# Editing a nanobody against a bacterial Apple domain protein

The target is an Apple domain-containing protein from Gammaproteobacteria, and the sequence shown may be just one domain of it.

Target sequence: MFKLNSLIALFAFSIFAVEADTLNFEMKEDISLSGKIATVKTSSKYKSVAGCAALCESKNSCAAFVLNTKAGSCSILKTVTKESTKKGSTSGIKS

Starting nanobody (VHH): QVQLVESGGGLVQAGGSLRLSCAASGSITSLSNMGWYRQAPGKQRELVAVITSGGFGIYADSVEGRSTISSDNAKNTVYLQLSSLKPEDTAVYYCNAEDDDDDDFSDANLYWGQGTQVTVSS

Predicted starting complex, target first:
Amino acid sequence: MFKLNSLIALFAFSIFAVEADTLNFEMKEDISLSGKIATVKTSSKYKSVAGCAALCESKNSCAAFVLNTKAGSCSILKTVTKESTKKGSTSGIKS
Amino acid sequence: QVQLVESGGGLVQAGGSLRLSCAASGSITSLSNMGWYRQAPGKQRELVAVITSGGFGIYADSVEGRSTISSDNAKNTVYLQLSSLKPEDTAVYYCNAEDDDDDDFSDANLYWGQGTQVTVSS
Repeated sequence: MFKLNSLIALFAFSIFAVEADTLNFEMKEDISLSGKIATVKTSSKYKSVAGCAALCESKNSCAAFVLNTKAGSCSILKTVTKESTKKGSTSGIKS
Repeated sequence: QVQLVESGGGLVQAGGSLRLSCAASGSITSLSNMGWYRQAPGKQRELVAVITSGGFGIYADSVEGRSTISSDNAKNTVYLQLSSLKPEDTAVYYCNAEDDDDDDFSDANLYWGQGTQVTVSS
């Protein structure tokens, strides 16, 4: 006598969609970042943490930004390979 | 409005040096930086170095320690000194300038030269 077992085994392979927080940076004071630089902006709009962060947010390929207040520059990075101490730099890594 | 003219490219042996020049003319008083990008065959254009109006140089990792960007404001000219050249440095080098008029159109704020070829032979 065979008992009828449920023949439906649903293996759901859930691909967890990682939703990136669109406004979330890990902020680092007095830190510069090494990596592939996509562009450097020095115009007035981008010489602030807010402006530099907004530029990075606007680009899907941006992994991080570095604001160097001594140079007056906003660097947009595609990759991050190293962190280093640099007084007067503020960095943000997209989380 | 702004014209950028590169010079100083050419053929050089590995381990050699070149100095690239970029002369700017036209409405140049509002430029916030100038710099150099390069594009090798089959590759995307990449940043090499940028000099700010305050004279600070920012360099790609690939040329850090073997390049120097500098400016001569009397000549409206920016220089890129490349040393210890490698075959991987073979590319067209483009001068670039950013305008500081804070326009919402970021591409309208950028000027490009026509490029100068650098070829490094082994």

Residues are numbered sequentially along each chain, not by an antibody scheme. All structures and binding outcomes here are computed predictions, and none has been measured.

The site centers on a target strand carrying Thr39, Val40 and Lys41, followed by a polar loop (Thr42, Ser43) and a short helical stretch (Ser44 to Tyr46). The binder's Leu47, Val50 and Ile58 gather around target Val40, while its Thr52 and Phe56 rest against target Ala71. Its first and third binding loops, CDR1 and CDR3, hydrogen-bond to the polar stretch, and acidic CDR3 residues pair with target Lys41 and Lys45.

Each candidate is made from the best design so far and compared with it. Edits carry forward only when the candidate comes out ahead.

## CDR2 and the surface around target Val40 and Ala71

The first candidate, Val50Glu with Thr52Phe, comes out far behind in the prediction. Binder Val50 originally lies against target Val40, and binder Thr52 against target Ala71. The edited binder cannot be placed reliably, so its contacts are unknown. A charge beside a hydrophobic patch and a ring in a small residue's place are both plausible costs.

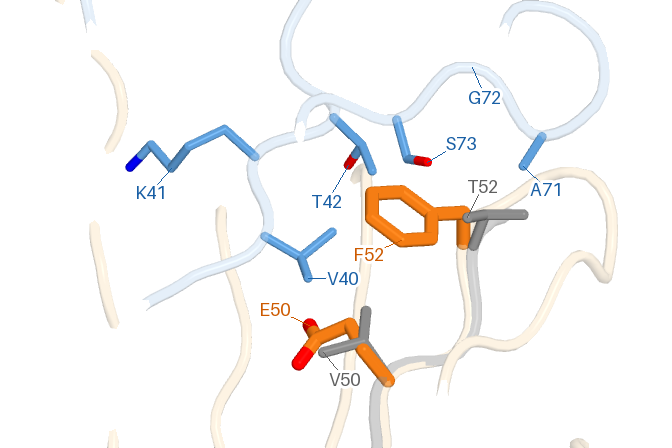
Val50Glu and Thr52Phe laid onto the earlier pose, with old side chains gray, new ones orange, and target residues including Val40, Thr42 and Ala71 blue. Here and below, any dashes link polar atoms that lie close in one sampled model; the description keeps to bonds found in a majority of the models.

Phe56Trp with Glu98Trp comes out behind. Binder Phe56 covers target Ala71, while binder Glu98 forms a salt bridge with target Lys41 and hydrogen bonds with target Thr42 and Ser43. Again no trustworthy pose emerges. Tryptophan cannot reproduce the glutamate's charge pairing, which may be part of the reason.

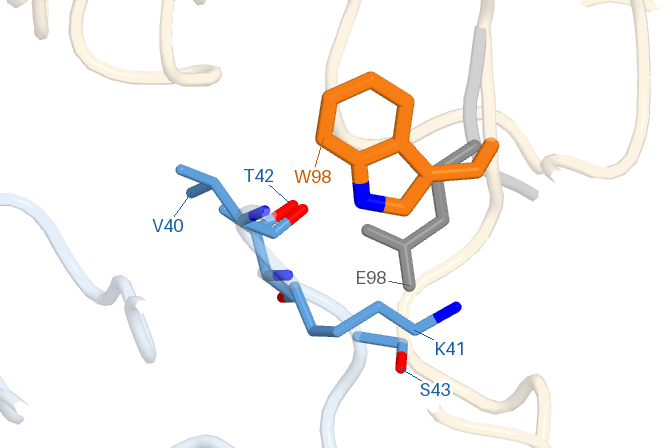
Glu98Trp laid onto the earlier pose, beside target Val40 through Ser43.

Combining Phe56Tyr, Ser106Asp and Leu110Lys puts the next candidate ahead in the prediction, and all three edits carry forward. Tyr56 keeps the ring against target Ala71 and also reaches target Lys70. Binder positions 106 and 110 previously only grazed target Lys41. Now Asp106 has no lasting partner, while Lys110 hydrogen-bonds to target Thr39 but sits near the like charge of target Lys41. The added contacts may outweigh losses elsewhere, including the salt bridge from binder Asp104 to target Lys45.

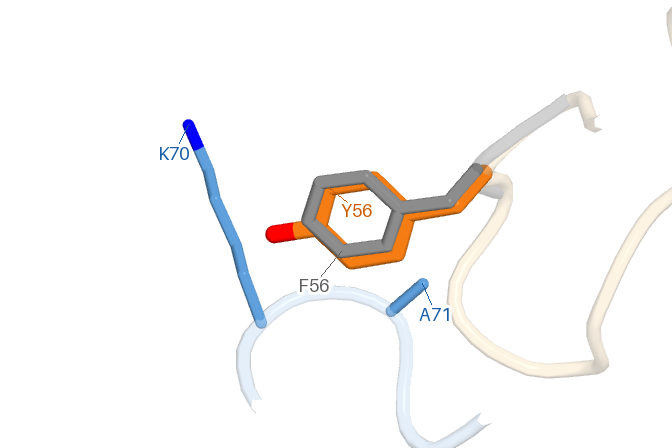
Phe56Tyr beside target Lys70 and Ala71.

## CDR1, CDR3 and the patch around target Leu55

With Ser32Pro and Phe105Asp, the design falls behind. Proline has neither a hydroxyl nor a backbone NH, and the hydrogen bonds from binder Ser32 to target Thr42 disappear. Binder position 105 trades packing against target Thr39, Leu55, Lys59 and Ile76 for a salt bridge to that same Lys59. Either loss could matter.

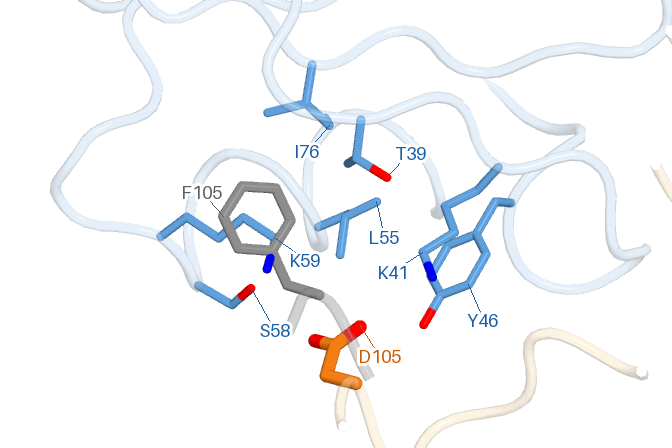
Phe105Asp among target residues including Thr39, Leu55, Lys59 and Ile76.

Ser53Gly with Phe105Asp comes out ahead and becomes the best design so far. Binder position 53 has no stable target contact before or after, and Asp105 gives up the ring's packing without finding a steady partner. The contacts do not explain the gain. Since this candidate and the previous one share a parent and Asp105, the difference lies in a cost of Pro32 in that setting, a benefit of Gly53, or both.

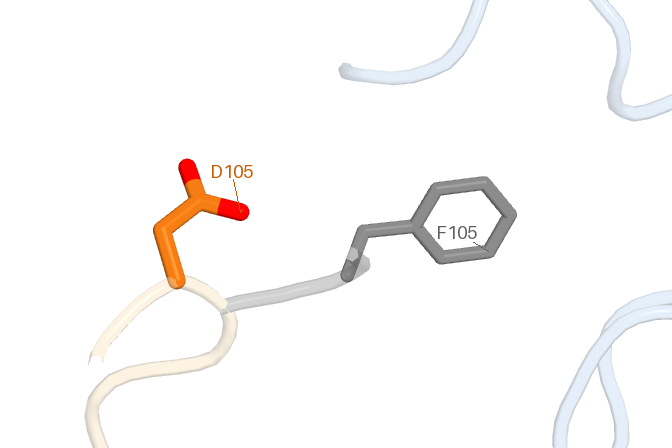
Phe105Asp with the old binder laid onto the new pose, and no target residue near enough to draw.

## The loops at target Thr42 and Ala71

Ser32Pro, Tyr56Gly and Asp101Thr together land far behind in the prediction. Pro32 again loses the hydrogen bonds to target Thr42, and Gly56 has no side chain to lay against target Lys70 and Ala71. Thr101 loses the backbone hydrogen bond that Asp101 makes to target Ser43. Giving up all these contacts at once probably accounts for the large drop.

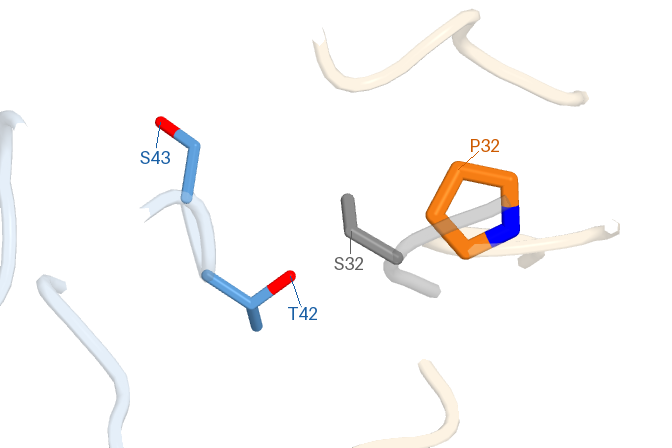
Ser32Pro beside target Thr42 and Ser43.

The candidate carrying Thr52Leu and Asp104Thr also comes out far behind. Leu52 keeps the threonine's contact with target Thr42 and adds target Ala71, but binder Tyr56 slips off target Lys70. Binder position 104 only brushes target Tyr46 in either form. The larger leucine may shift how CDR2 sits, a reminder that added contacts need not improve a design.

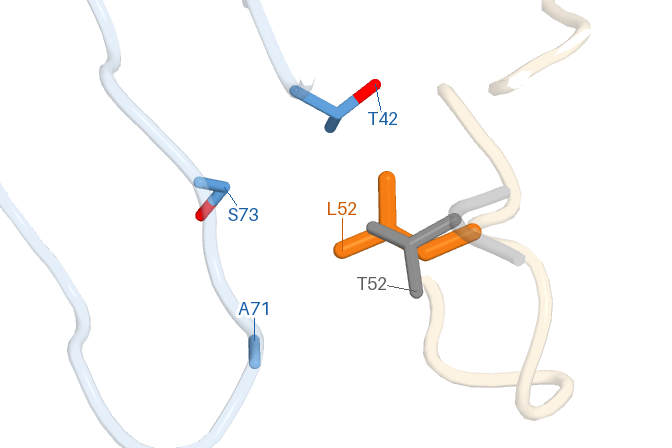
Thr52Leu with target Thr42, Ala71 and Ser73.

## CDR3 along target Lys41 to Tyr46

Tyr56Lys, Tyr59Arg and Asp102Ala leave the design behind in the prediction. Lys56 loses the ring's hold on target Lys70 and Ala71, and binder position 59 stays at the fringe of target Ile37. Binder Asp102 makes hydrogen bonds along target Ser43 to Tyr46, whereas alanine hardly reaches that stretch. A short carboxylate suits the exposed backbone NH groups at the start of a helix, so its removal may contribute.

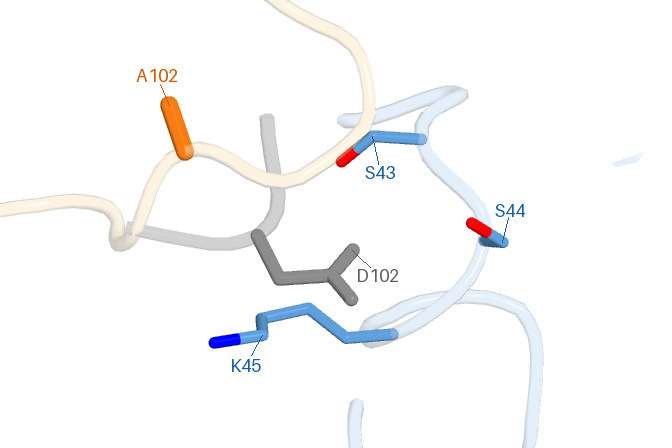
Asp102Ala beside target Ser43, Ser44 and Lys45.

Asp100Arg with Asp101Ser comes out ahead, and both are kept. Locally little changes: binder position 100 still only skims target Ser43, and position 101 keeps its backbone hydrogen bond to that residue. Farther away, binder Leu47 gains packing against target Ile37, and binder Asp61 bonds to target Thr81 and now uses its own backbone to hold target Gly35. Reducing the crowded negative charge of CDR3 may let the whole binder settle differently.

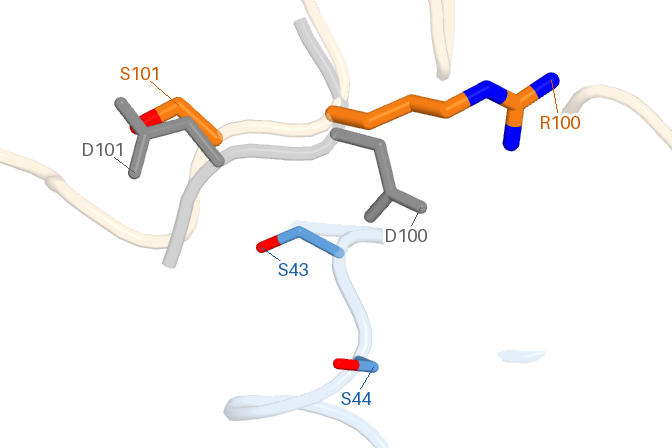
Asp100Arg and Asp101Ser near target Ser43 and Ser44.

Pairing Thr52Ile with Ser101Asp sends the candidate far behind. Ile52 presses on target Thr42 and Ala71, which the threonine only lightly touches in the best design so far. Asp101 loses the backbone bond to target Ser43, and binder Asp102 exchanges bonds to target Ser43 and Ser44 for a salt bridge with target Lys41. Phenylalanine, leucine and isoleucine at binder position 52 all accompany large drops, suggesting limited room, though none is tested alone.

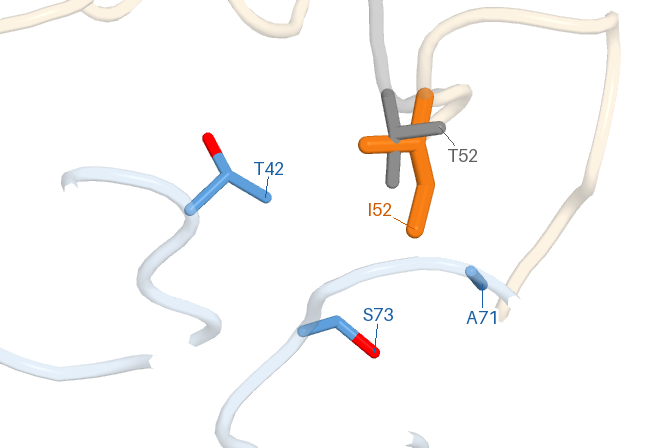
Thr52Ile with target Thr42, Ala71 and Ser73.

The prediction places Glu98Tyr with Asp105Glu behind. Tyr98 gives up the salt bridge to target Lys41. Binder position 105, previously unengaged, now packs and hydrogen-bonds along target Lys41 to Ser43, while binder Ser32 and Asn33 lose their bonds to target Thr42. The longer glutamate may simply displace existing partners from this loop.

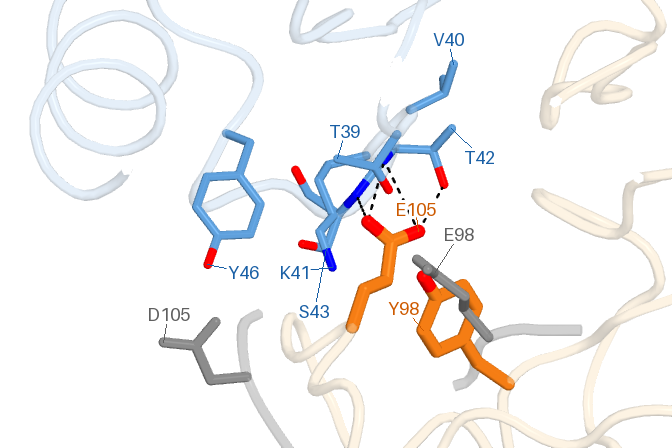
Glu98Tyr and Asp105Glu near target Thr39 through Ser43, with the old binder laid onto the new pose.

Ser101His with Asp102Glu likewise comes out behind. His101 loses the backbone bond to target Ser43, and Glu102 keeps none of the aspartate's hydrogen bonds along target Ser43 to Tyr46. Glutamate preserves the charge, so this network appears to depend on side-chain length or on the local loop shape.

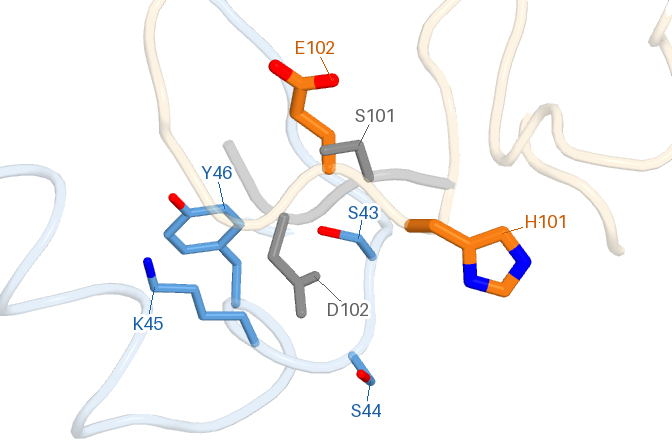
Ser101His and Asp102Glu beside target Ser43 through Tyr46.

## CDR1 beside target Val40 and Thr42

Asn33Asp with Asp104Leu falls far behind in the prediction. In the best design so far, binder Asn33 packs against and hydrogen-bonds to target Thr42, while binder Asp104 touches target Leu55 and pairs with target Lys59. The candidate has no dependable pose, so any explanation is tentative. Leucine cannot keep the salt bridge, and a charge at position 33 may be costly to bury.

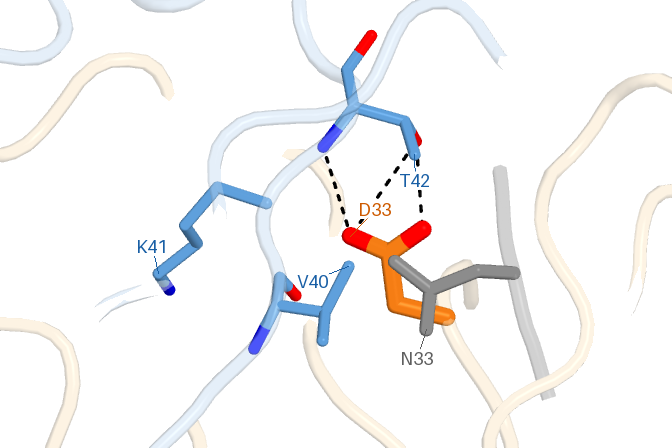
Asn33Asp near target Val40, Lys41 and Thr42.

Ser32Pro, Asn33Leu and Ser101Asp together come out ahead, and all carry forward. The CDR1 hydrogen bonds to target Thr42 vanish, as do the bonds from binder positions 101 and 102 to target Ser43 and the salt bridge from binder Glu98 to target Lys41. In exchange, Leu33 joins the hydrophobic cluster on target Val40. The other two edits appear earlier in candidates that fall behind, so leucine is a plausible source of the gain, but it is not isolated.

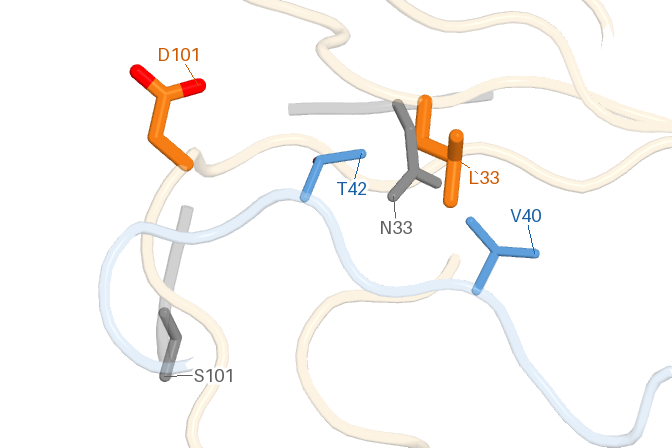
Asn33Leu and Ser101Asp with target Val40 and Thr42.

## CDR3 and the target's lysines

Val50Leu, Asp102Asn and Asp106Ser put the candidate far behind. Leu50 still contacts target Val40, but binder Leu33 no longer does, perhaps because it is crowded out. Binder position 102 makes only glancing contacts before and after. Ser106 drops the salt bridge that Asp106 now makes with target Lys41, although binder Asp105 takes it over.

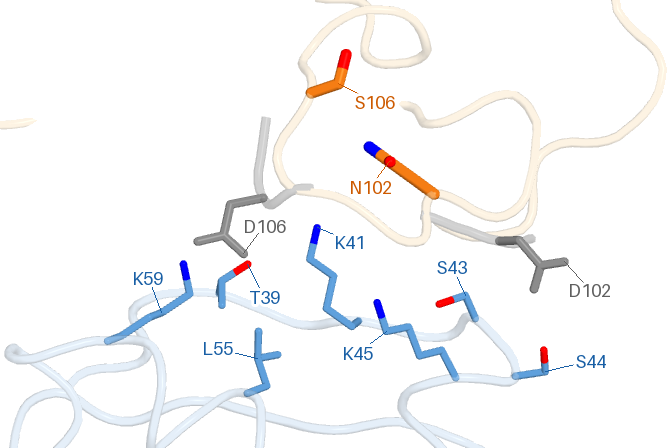
Asp102Asn and Asp106Ser with target residues including Lys41, Ser43 and Lys45.

With Asp101Leu, Asp104Tyr and Asp106Tyr, the design comes out far behind in the prediction. Leu101 loses a faint contact with target Thr42 to Ser44. The tyrosines at 104 and 106 remove salt bridges to target Lys45 and Lys41, respectively, and gain no firm packing. Lost charge pairing is a likely cause.

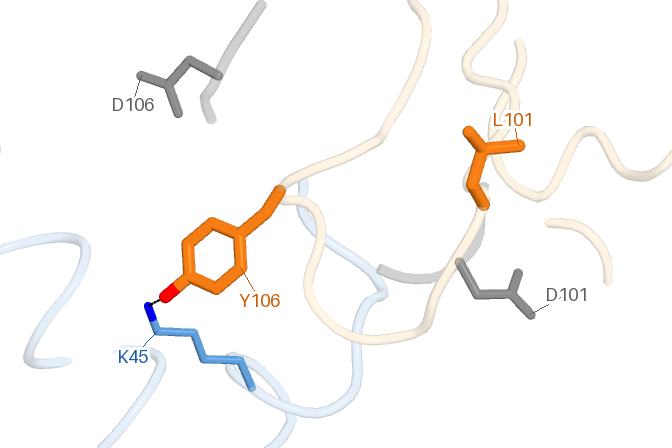
Asp101Leu and Asp106Tyr with target Lys45, the old binder laid onto the new pose.

## The whole interface

The best design overall is the candidate that introduces Asn33Leu, and it comes out far ahead of the start, with a confidently predicted interface. It carries Ser32Pro, Asn33Leu, Ser53Gly, Phe56Tyr, Asp100Arg, Phe105Asp, Ser106Asp and Leu110Lys, with position 101 back at its original aspartate.

Final sequence: QVQLVESGGGLVQAGGSLRLSCAASGSITSLPLMGWYRQAPGKQRELVAVITGGGYGIYADSVEGRSTISSDNAKNTVYLQLSSLKPEDTAVYYCNAEDRDDDDDDDANKYWGQGTQVTVSS

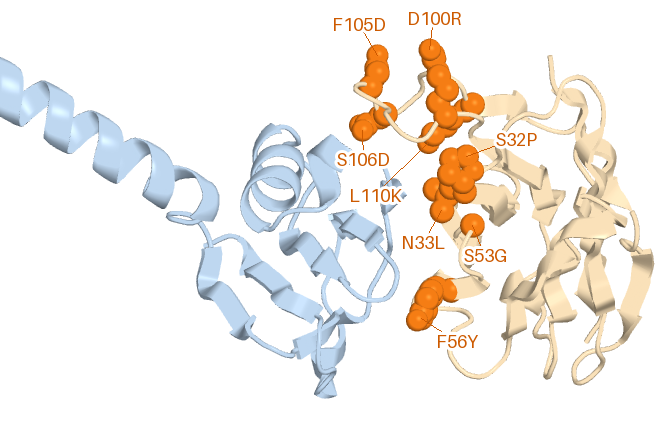
The final complex, with the target pale blue, the binder pale orange, and side chains that differ from the start as orange spheres.

The predictions favor an aliphatic cluster on target Val40, supplied by binder Leu33, Val50 and Ile58. Beside it, binder Leu47 covers target Ile37, and a tyrosine at binder position 56 lies over target Lys70 and Ala71. They also favor acidic partners for the target's lysines: binder Asp104 for target Lys45 and binder Asp106 for target Lys41, which the backbone of binder Asp105 also holds. In the framework, binder Asp61 hydrogen-bonds to target Gly35 and Thr81, and binder Glu64 to target Ser34.

Because every candidate combines edits, the warnings are patterns rather than single-residue proofs. On the binder, the predictions disfavor enlarging Val50 or Thr52, putting glycine, lysine or tryptophan at 56, placing an aspartate at 33 or an aromatic ring at 98, and replacing the aspartates at 102, 104 and 106. The CDR1 hydrogen bonds to target Thr42 appear worth keeping unless hydrophobic packing on target Val40 takes their place.